The target was a bacterial NTP pyrophosphohydrolase MazG-like domain-containing protein.

Target sequence: MDIKDLSKRAVEIKEKYHKLEKKKFGKEWINTQIVEGFVGDVGDLMKLAMAKEGIREIENLDEKLAHELADCLYSVLVLSEKYGINIEKSFLETMNRLDEKIKKGKA

Starting nanobody (VHH), numbered sequentially along the chain: QLQLVESGGGLVQAGGSLRLSCTASGSVRWMGWFRQGPGKEREFVAYIFNALGTTYYADSVKGRFTISRDNAKNTLYLQMNSLKSEDTAVYYCAAEPSFERGSDVWGKGTRVTVSS

Here is the predicted structure of the unmutated complex.
Amino acid sequence: MDIKDLSKRAVEIKEKYHKLEKKKFGKEWINTQIVEGFVGDVGDLMKLAMAKEGIREIENLDEKLAHELADCLYSVLVLSEKYGINIEKSFLETMNRLDEKIKKGKA
Amino acid sequence: QLQLVESGGGLVQAGGSLRLSCTASGSVRWMGWFRQGPGKEREFVAYIFNALGTTYYADSVKGRFTISRDNAKNTLYLQMNSLKSEDTAVYYCAAEPSFERGSDVWGKGTRVTVSS
Repeated sequence: MDIKDLSKRAVEIKEKYHKLEKKKFGKEWINTQIVEGFVGDVGDLMKLAMAKEGIREIENLDEKLAHELADCLYSVLVLSEKYGINIEKSFLETMNRLDEKIKKGKA
Repeated sequence: QLQLVESGGGLVQAGGSLRLSCTASGSVRWMGWFRQGPGKEREFVAYIFNALGTTYYADSVKGRFTISRDNAKNTLYLQMNSLKSEDTAVYYCAAEPSFERGSDVWGKGTRVTVSS
């Protein structure tokens, strides 16, 4: 299973959520609302990271951390599809660009 | 388990105002208000994203209702102004708990009756 398969799965789930959002809120979430949901996911991830450092207490920490990282990945895959971006290509190009910066001492 | 407790419902004259409150027992991704009028399906009223505080309203309440949140008290408010008889409903607080995508929690509701 590759990144294209994961992206297809993420979009399938998001299309189901669009129907639920329309039923619940009267409208599908637009892209900026999806991004705001992702900001919330990152905030939740931060709370889990704090718990790993002992700053907070969170029950079932490791399970929740795994699920939250998956939620973040889901959001990135969905947004990439919504904006018409090939995330695999963009990721690899970005990594290659960073690698070149490191090789040249510009990182 | 996340719990939501509403309060503030009551009887009010048309044109009047009420403020509903909802206190959450834990961390949430968004909170909102929904309502169910007599013989009607439950409908969306307003919600607020916890992270950035962005608010969204049903067209039927825009300009009359204001949703807000007190983060320190973990409490959601709905200020309802210029109330109409069609606003009569049981108002439900709802939220999506942090770390549990898709696991919405609902309060028991608070009744609002708008009389002419």

All structures and outcomes here were computed rather than measured, and real binding may differ from these predictions.

## Candidate 1

With F99→M + E100→R, computed binding went up. M99 kept the phenylalanine's packing against target D44, K47 and L48, gave up I58 and K64, and added a backbone hydrogen bond to D44. R100 found no stable partner, though replacing an acid may have suited this acidic surface. Binder G53 also gained a backbone bond to target E36. Neither swap was tested alone, and both entered the template, the best design so far.

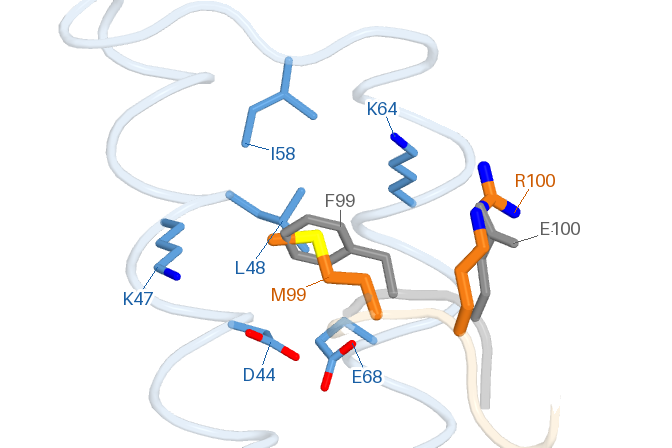
F99→M + E100→R near target D44, K47 and L48, with old side chains gray, new ones orange and target residues blue. The close-ups each come from a single predicted structure, whose polar contacts are dashed; the text counts only contacts that most of the models share.

## Candidate 2

T54→S + S98→E was predicted to be deleterious. S54 still hydrogen-bonded to target E36. E98 formed a salt bridge with target K47 but sat close to the like charge of D44, which may have outweighed the gain. Binder W30 also lost its packing against target K24 and W29.

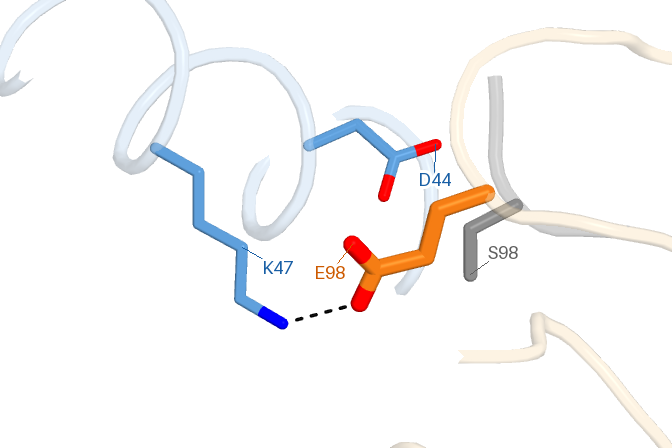
S98→E beside target D44 and K47.

## Candidate 3

F49→R + A51→L + L52→Y + S98→N sent computed binding sharply down. In the template, F49 lay against target W29, Q33 and E36, A51 against V39, and L52 against E36. The candidate could not be placed reliably on the target, so there were no new contacts to explain the drop.

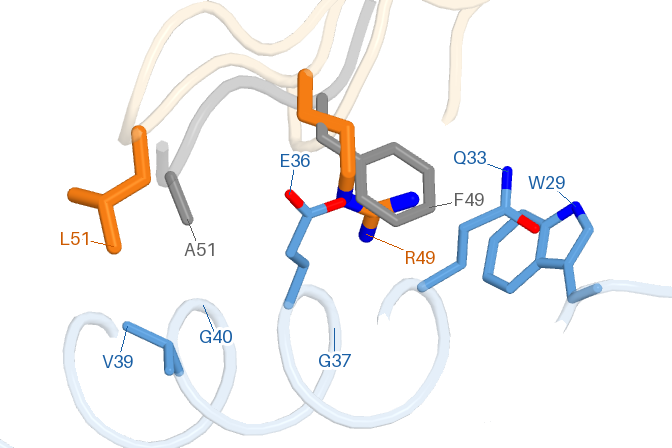
F49→R + A51→L with target W29, Q33, E36 and V39.

## Candidate 4

A51→N + T54→K was expected to hurt. The small, nonpolar alanine had packed against target V39, which asparagine only grazed. K54 rested on target E36 without the threonine's hydrogen bond, and the backbones of binder L52 and G53 lost their bonds to that glutamate too. A new bond from binder Y56 apparently did not compensate.

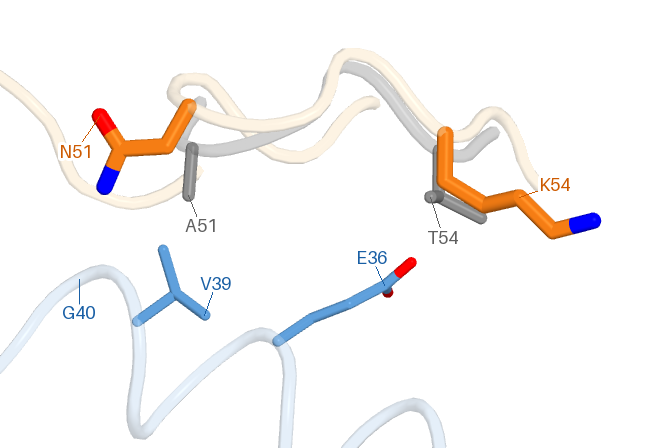
A51→N + T54→K near target E36, V39 and G40.

## Candidate 5

F49→T + Y56→K + S98→K + R101→M was predicted to be strongly deleterious. The swaps removed two aromatic rings from around target Q33, along with the arginine that paired with target D41 and D71. No dependable binding arrangement emerged, leaving each swap's share unknown.

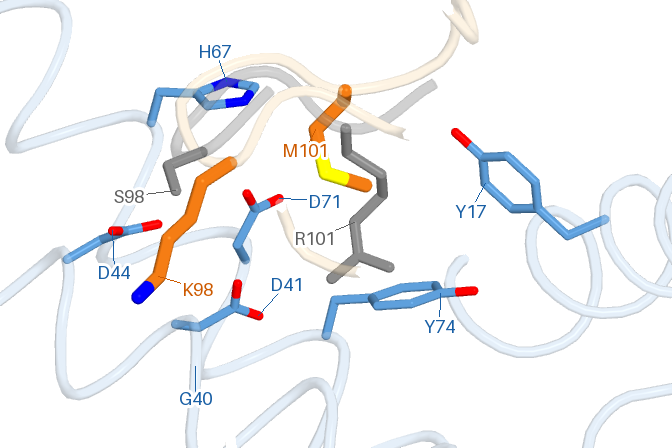
R101→M + S98→K among target Y17, D41, D44, D71 and Y74.

## Candidate 6

Computed binding went down with F49→S + R101→Y. S49 hydrogen-bonded to target E36 but no longer covered W29 and Q33. Y101 lay against target K64 and H67, whereas the arginine had formed salt bridges with D41 and D71. Target W29 also lost contacts with binder W30 and Y47. Either the thinner aromatic packing or the missing charge could account for the decline.

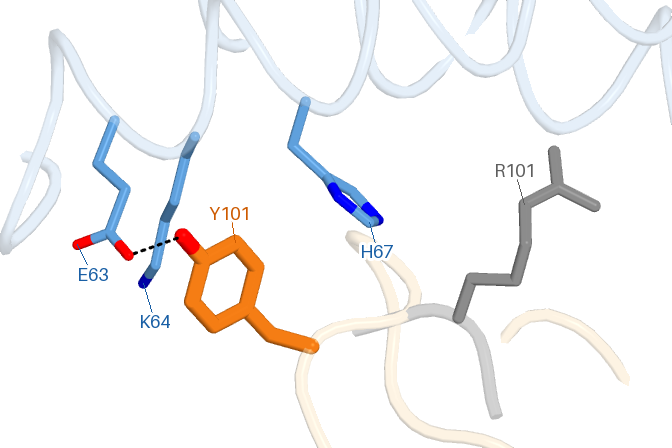
R101→Y near target E63, K64 and H67, with the old binder superimposed on the new pose.

## Candidate 7

G53→N + Y56→W + R100→Y + D104→T was expected to hurt binding. In the template, G53 bonded to target E36 through its backbone, Y56 leaned on target Q33, and D104 paired with target K24. The modelled complex was too uncertain to show what replaced these interactions.

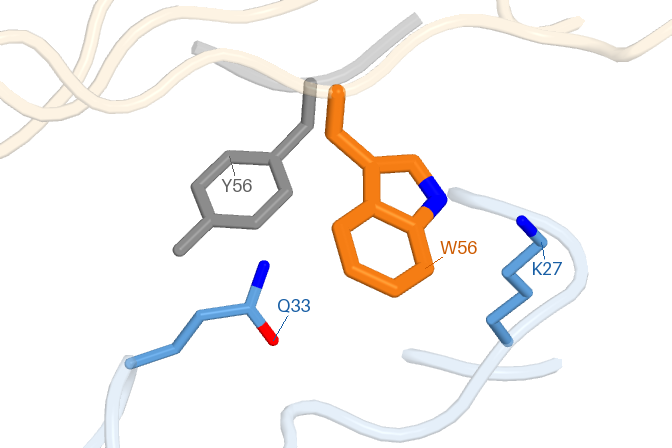
Y56→W beside target K27 and Q33.

## Candidate 8

V28→T + F49→L was predicted to be beneficial. Leucine covered the same target residues as phenylalanine, W29, Q33 and E36, suggesting that a sizeable hydrophobic side chain could serve without a ring. Binder position 28 had no lasting target contact before or after, and binder R29 lost a hydrogen bond to the backbone of target G37. The contacts did not explain the gain. Both swaps were carried into the template.

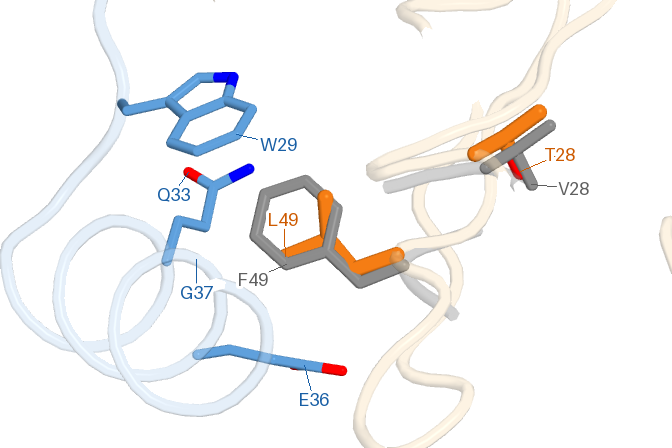
F49→L + V28→T with target W29, Q33, E36 and G37.

## Candidate 9

W30→Y + L49→F + S98→A + M99→F drove computed binding far down. The broad tryptophan ring had packed against target K24, F25 and W29, while tyrosine offered only a hydrogen bond to K24. F49 and A98 changed little, and F99 regained target I58 and K64. The lost tryptophan packing was a plausible cause, although binder L52 and G53 also lost their backbone bonds to target E36.

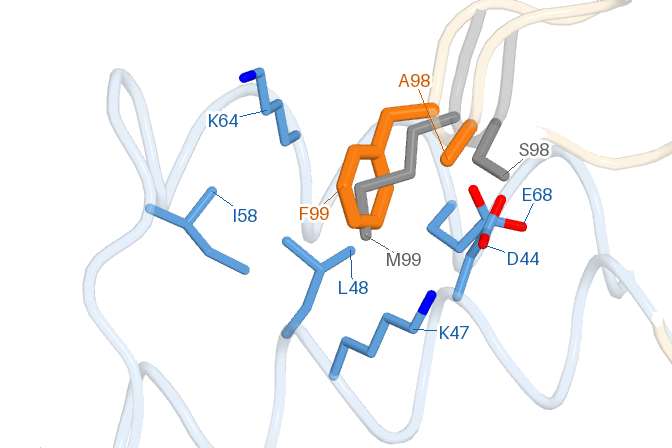
M99→F + S98→A near target D44, K47, L48, I58 and K64.

## Candidate 10

The prediction for S27→Q + Y47→N was deleterious. Binder position 27 only skimmed target K47 with either side chain. Binder Y47, however, had both packed against target F25 and W29 and hydrogen-bonded to W29 and Q33. The shorter asparagine hardly reached this patch, making it the likelier cause.

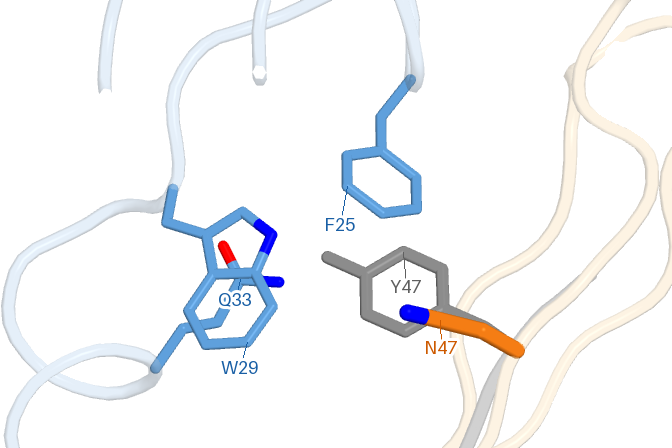
Y47→N facing target F25, W29 and Q33.

## Candidate 11

A51→E + S98→R was expected to hurt considerably. E51 gave up the alanine's contact with target V39 and put an acid against E36 and G40. R98 pressed on target G40 and D44, where serine had made only slight contact with D44. Both sites may have had too little room for long, charged side chains.

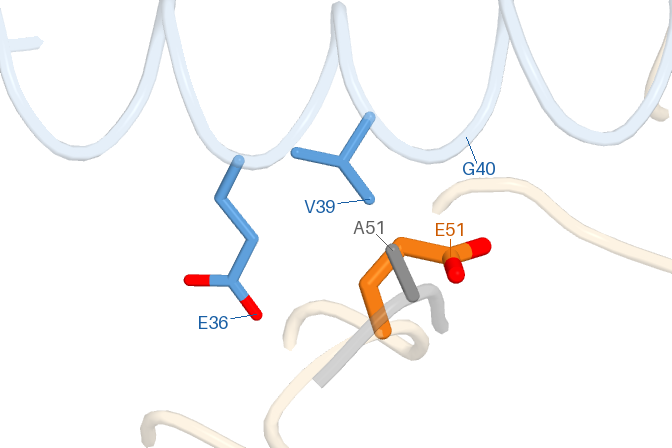
A51→E beside target E36, V39 and G40.

## Candidate 12

L49→F + T54→S + S98→G + M99→F was expected to help. F49 kept the leucine's partners, S54 added a backbone bond to target E36, and F99 added one to target H67. The neighbouring arginines rearranged: binder R100 now lay against target D41 and formed a salt bridge with D71, while binder R101 left target Y17 and D41 for E63, K64 and H67.

Glycine's backbone freedom may have allowed this shift. The other three swaps had each appeared in lower-ranked candidates, but in different company, so none was isolated. All four joined the template.

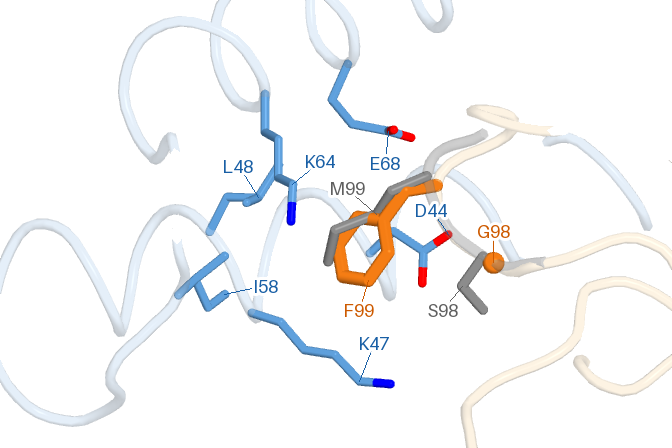
M99→F + S98→G with target D44, K47 and L48.

## Candidate 13

F99→Y + R100→F was predicted to be roughly neutral. Y99 kept the packing against target D44, K47 and L48 and reached I58 and K64, but lost the backbone bond to H67. F100 settled against target E63, K64 and H67, and binder R101 took over the salt bridge to target D71. One arginine seemed able to stand in for the other. The template was left unchanged.

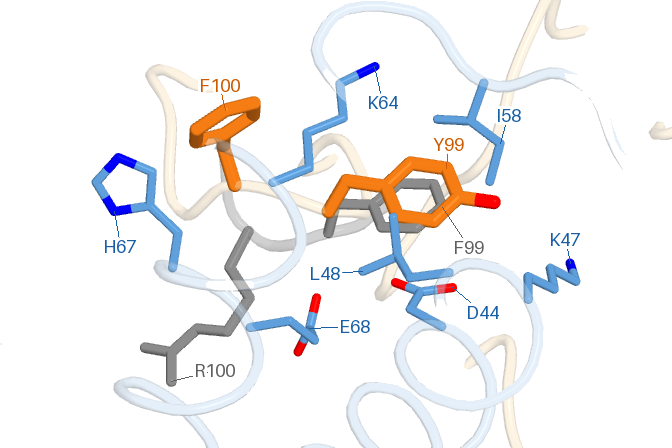
F99→Y + R100→F among target D44, K47, L48, K64 and H67.

## Candidate 14

With Y47→L + Y56→H, computed binding went down steeply. Leucine still touched target F25 but had no hydroxyl to bond with W29 and Q33. H56 left target Q33 for K27 and the backbone of F25. Both swaps thus took partners away from Q33, and new salt bridges from binder R101 apparently could not offset the losses.

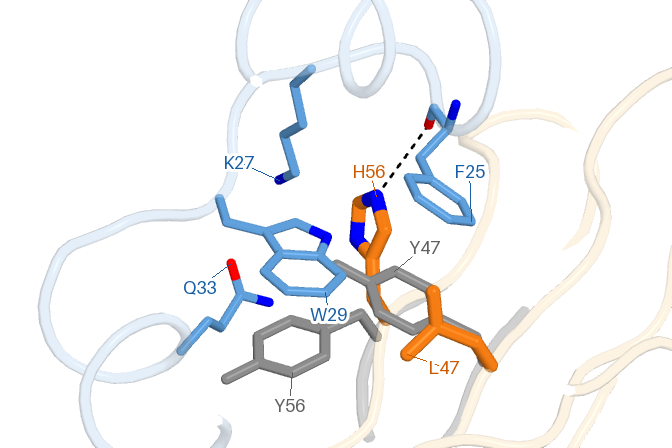
Y47→L + Y56→H near target F25, K27, W29 and Q33.

## Candidate 15

G53→E + R101→Y was predicted to be deleterious. E53 preserved the backbone bond to target E36 but brought another negative charge near it. Y101 replaced the salt bridge to target E63 with a hydrogen bond and lost H67. Both swaps made the binder less positive, probably a poor match for this acidic face.

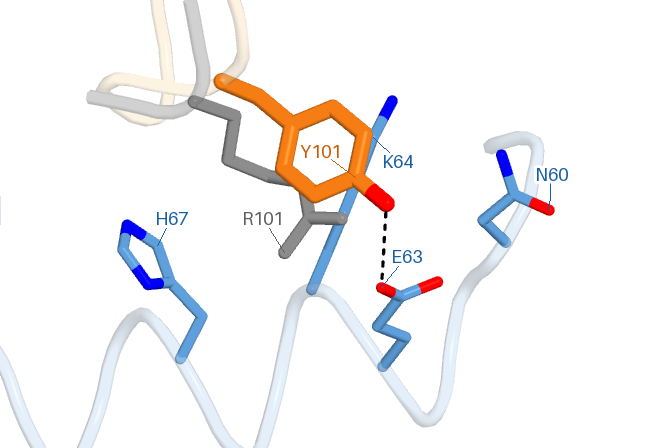
R101→Y beside target N60, E63, K64 and H67.

## Candidate 16

R29→T + F99→Y brought computed binding down. Binder R29 had rested on target G37 and paired with D41, and threonine maintained neither contact. Y99 lost target K47 and H67, and binder R100 lost its salt bridge to target D71. Because F99→Y had been tolerated in candidate 13, losing R29 was the more probable cause.

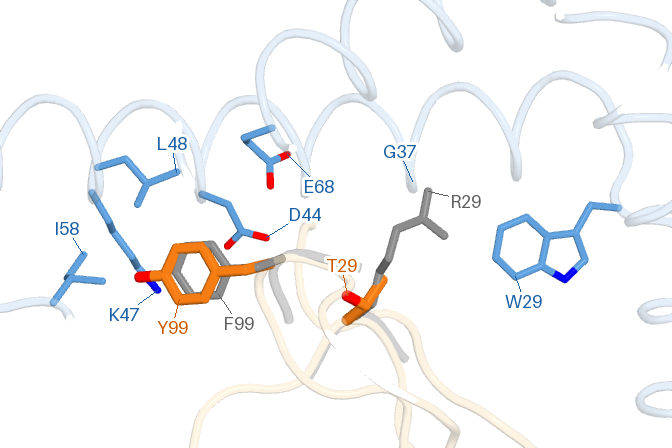
F99→Y + R29→T with target G37, D44, K47 and L48.

## Candidate 17

W30→G + Y47→I was expected to hurt badly. Glycine left nothing to pack against target K24, F25 and W29, and isoleucine only brushed the two rings, with none of the tyrosine's hydrogen bonds. Binder F49 also came away from target W29 and Q33, suggesting that these binder aromatics supported one another.

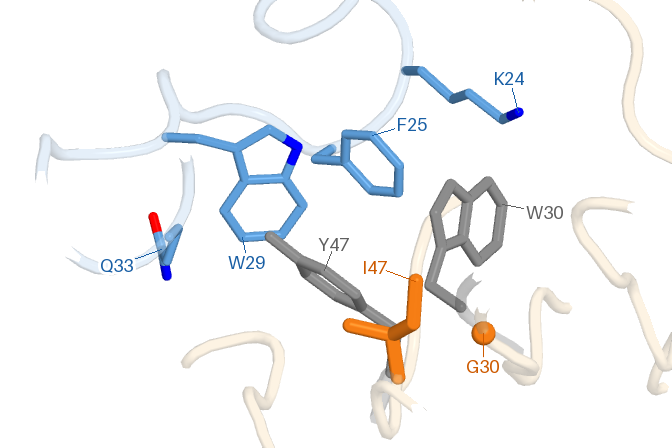
Y47→I + W30→G facing target K24, F25, W29 and Q33.

## Candidate 18

For F49→R + S54→Y, the predicted effect was strongly deleterious. The swaps put a charge where a ring had covered target W29 and Q33, and a bulky ring where serine had bonded to target E36. As in candidate 3, which also carried R49, no trustworthy placement was found, so the cause remained uncertain.

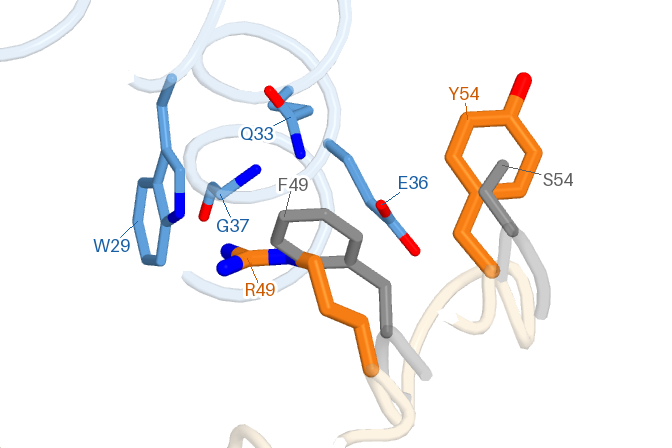
F49→R + S54→Y near target W29, Q33, E36 and G37.

## Final design

Candidate 12 was the best overall, with computed binding far above the start and a moderately confident predicted interface. It differed from the starting nanobody by V28→T + T54→S + S98→G + E100→R, since positions 49 and 99 had both returned to phenylalanine.

Final sequence: QLQLVESGGGLVQAGGSLRLSCTASGSTRWMGWFRQGPGKEREFVAYIFNALGSTYYADSVKGRFTISRDNAKNTLYLQMNSLKSEDTAVYYCAAEPGFRRGSDVWGKGTRVTVSS

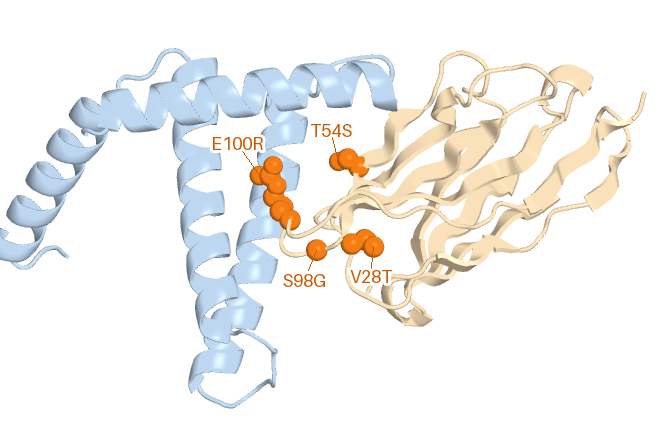
The whole final complex, with the target pale blue, the binder pale orange and side chains that differ from the start as orange spheres.

## What the predictions favored

Around target K24, F25, W29 and Q33, the predictions favored large, mostly aromatic binder residues: W30 for broad packing, Y47 for packing plus hydrogen bonds, phenylalanine or leucine at 49, and Y56. Binder F34, F44 and D104 completed this patch. Every candidate that shrank 30 or 47, or made 49 polar or charged, fared worse, though always alongside other swaps.

At target E36 and V39, they favored a compact binder loop, with A51 against the valine and L52, G53 and a serine or threonine at 54 hydrogen-bonding to the glutamate. Larger or charged replacements there appeared only in lower-ranked candidates.

Along the target's acidic D41, D44, E63 and D71, they favored binder R29 and arginines at 100 and 101, although R100 could be replaced when R101 took over D71. Binder position 99 suited a large, mostly hydrophobic side chain against target K47 and L48. Position 98 did best as glycine, and side chains longer than serine there were best avoided, as was the loss of positive charge at 29 or 101.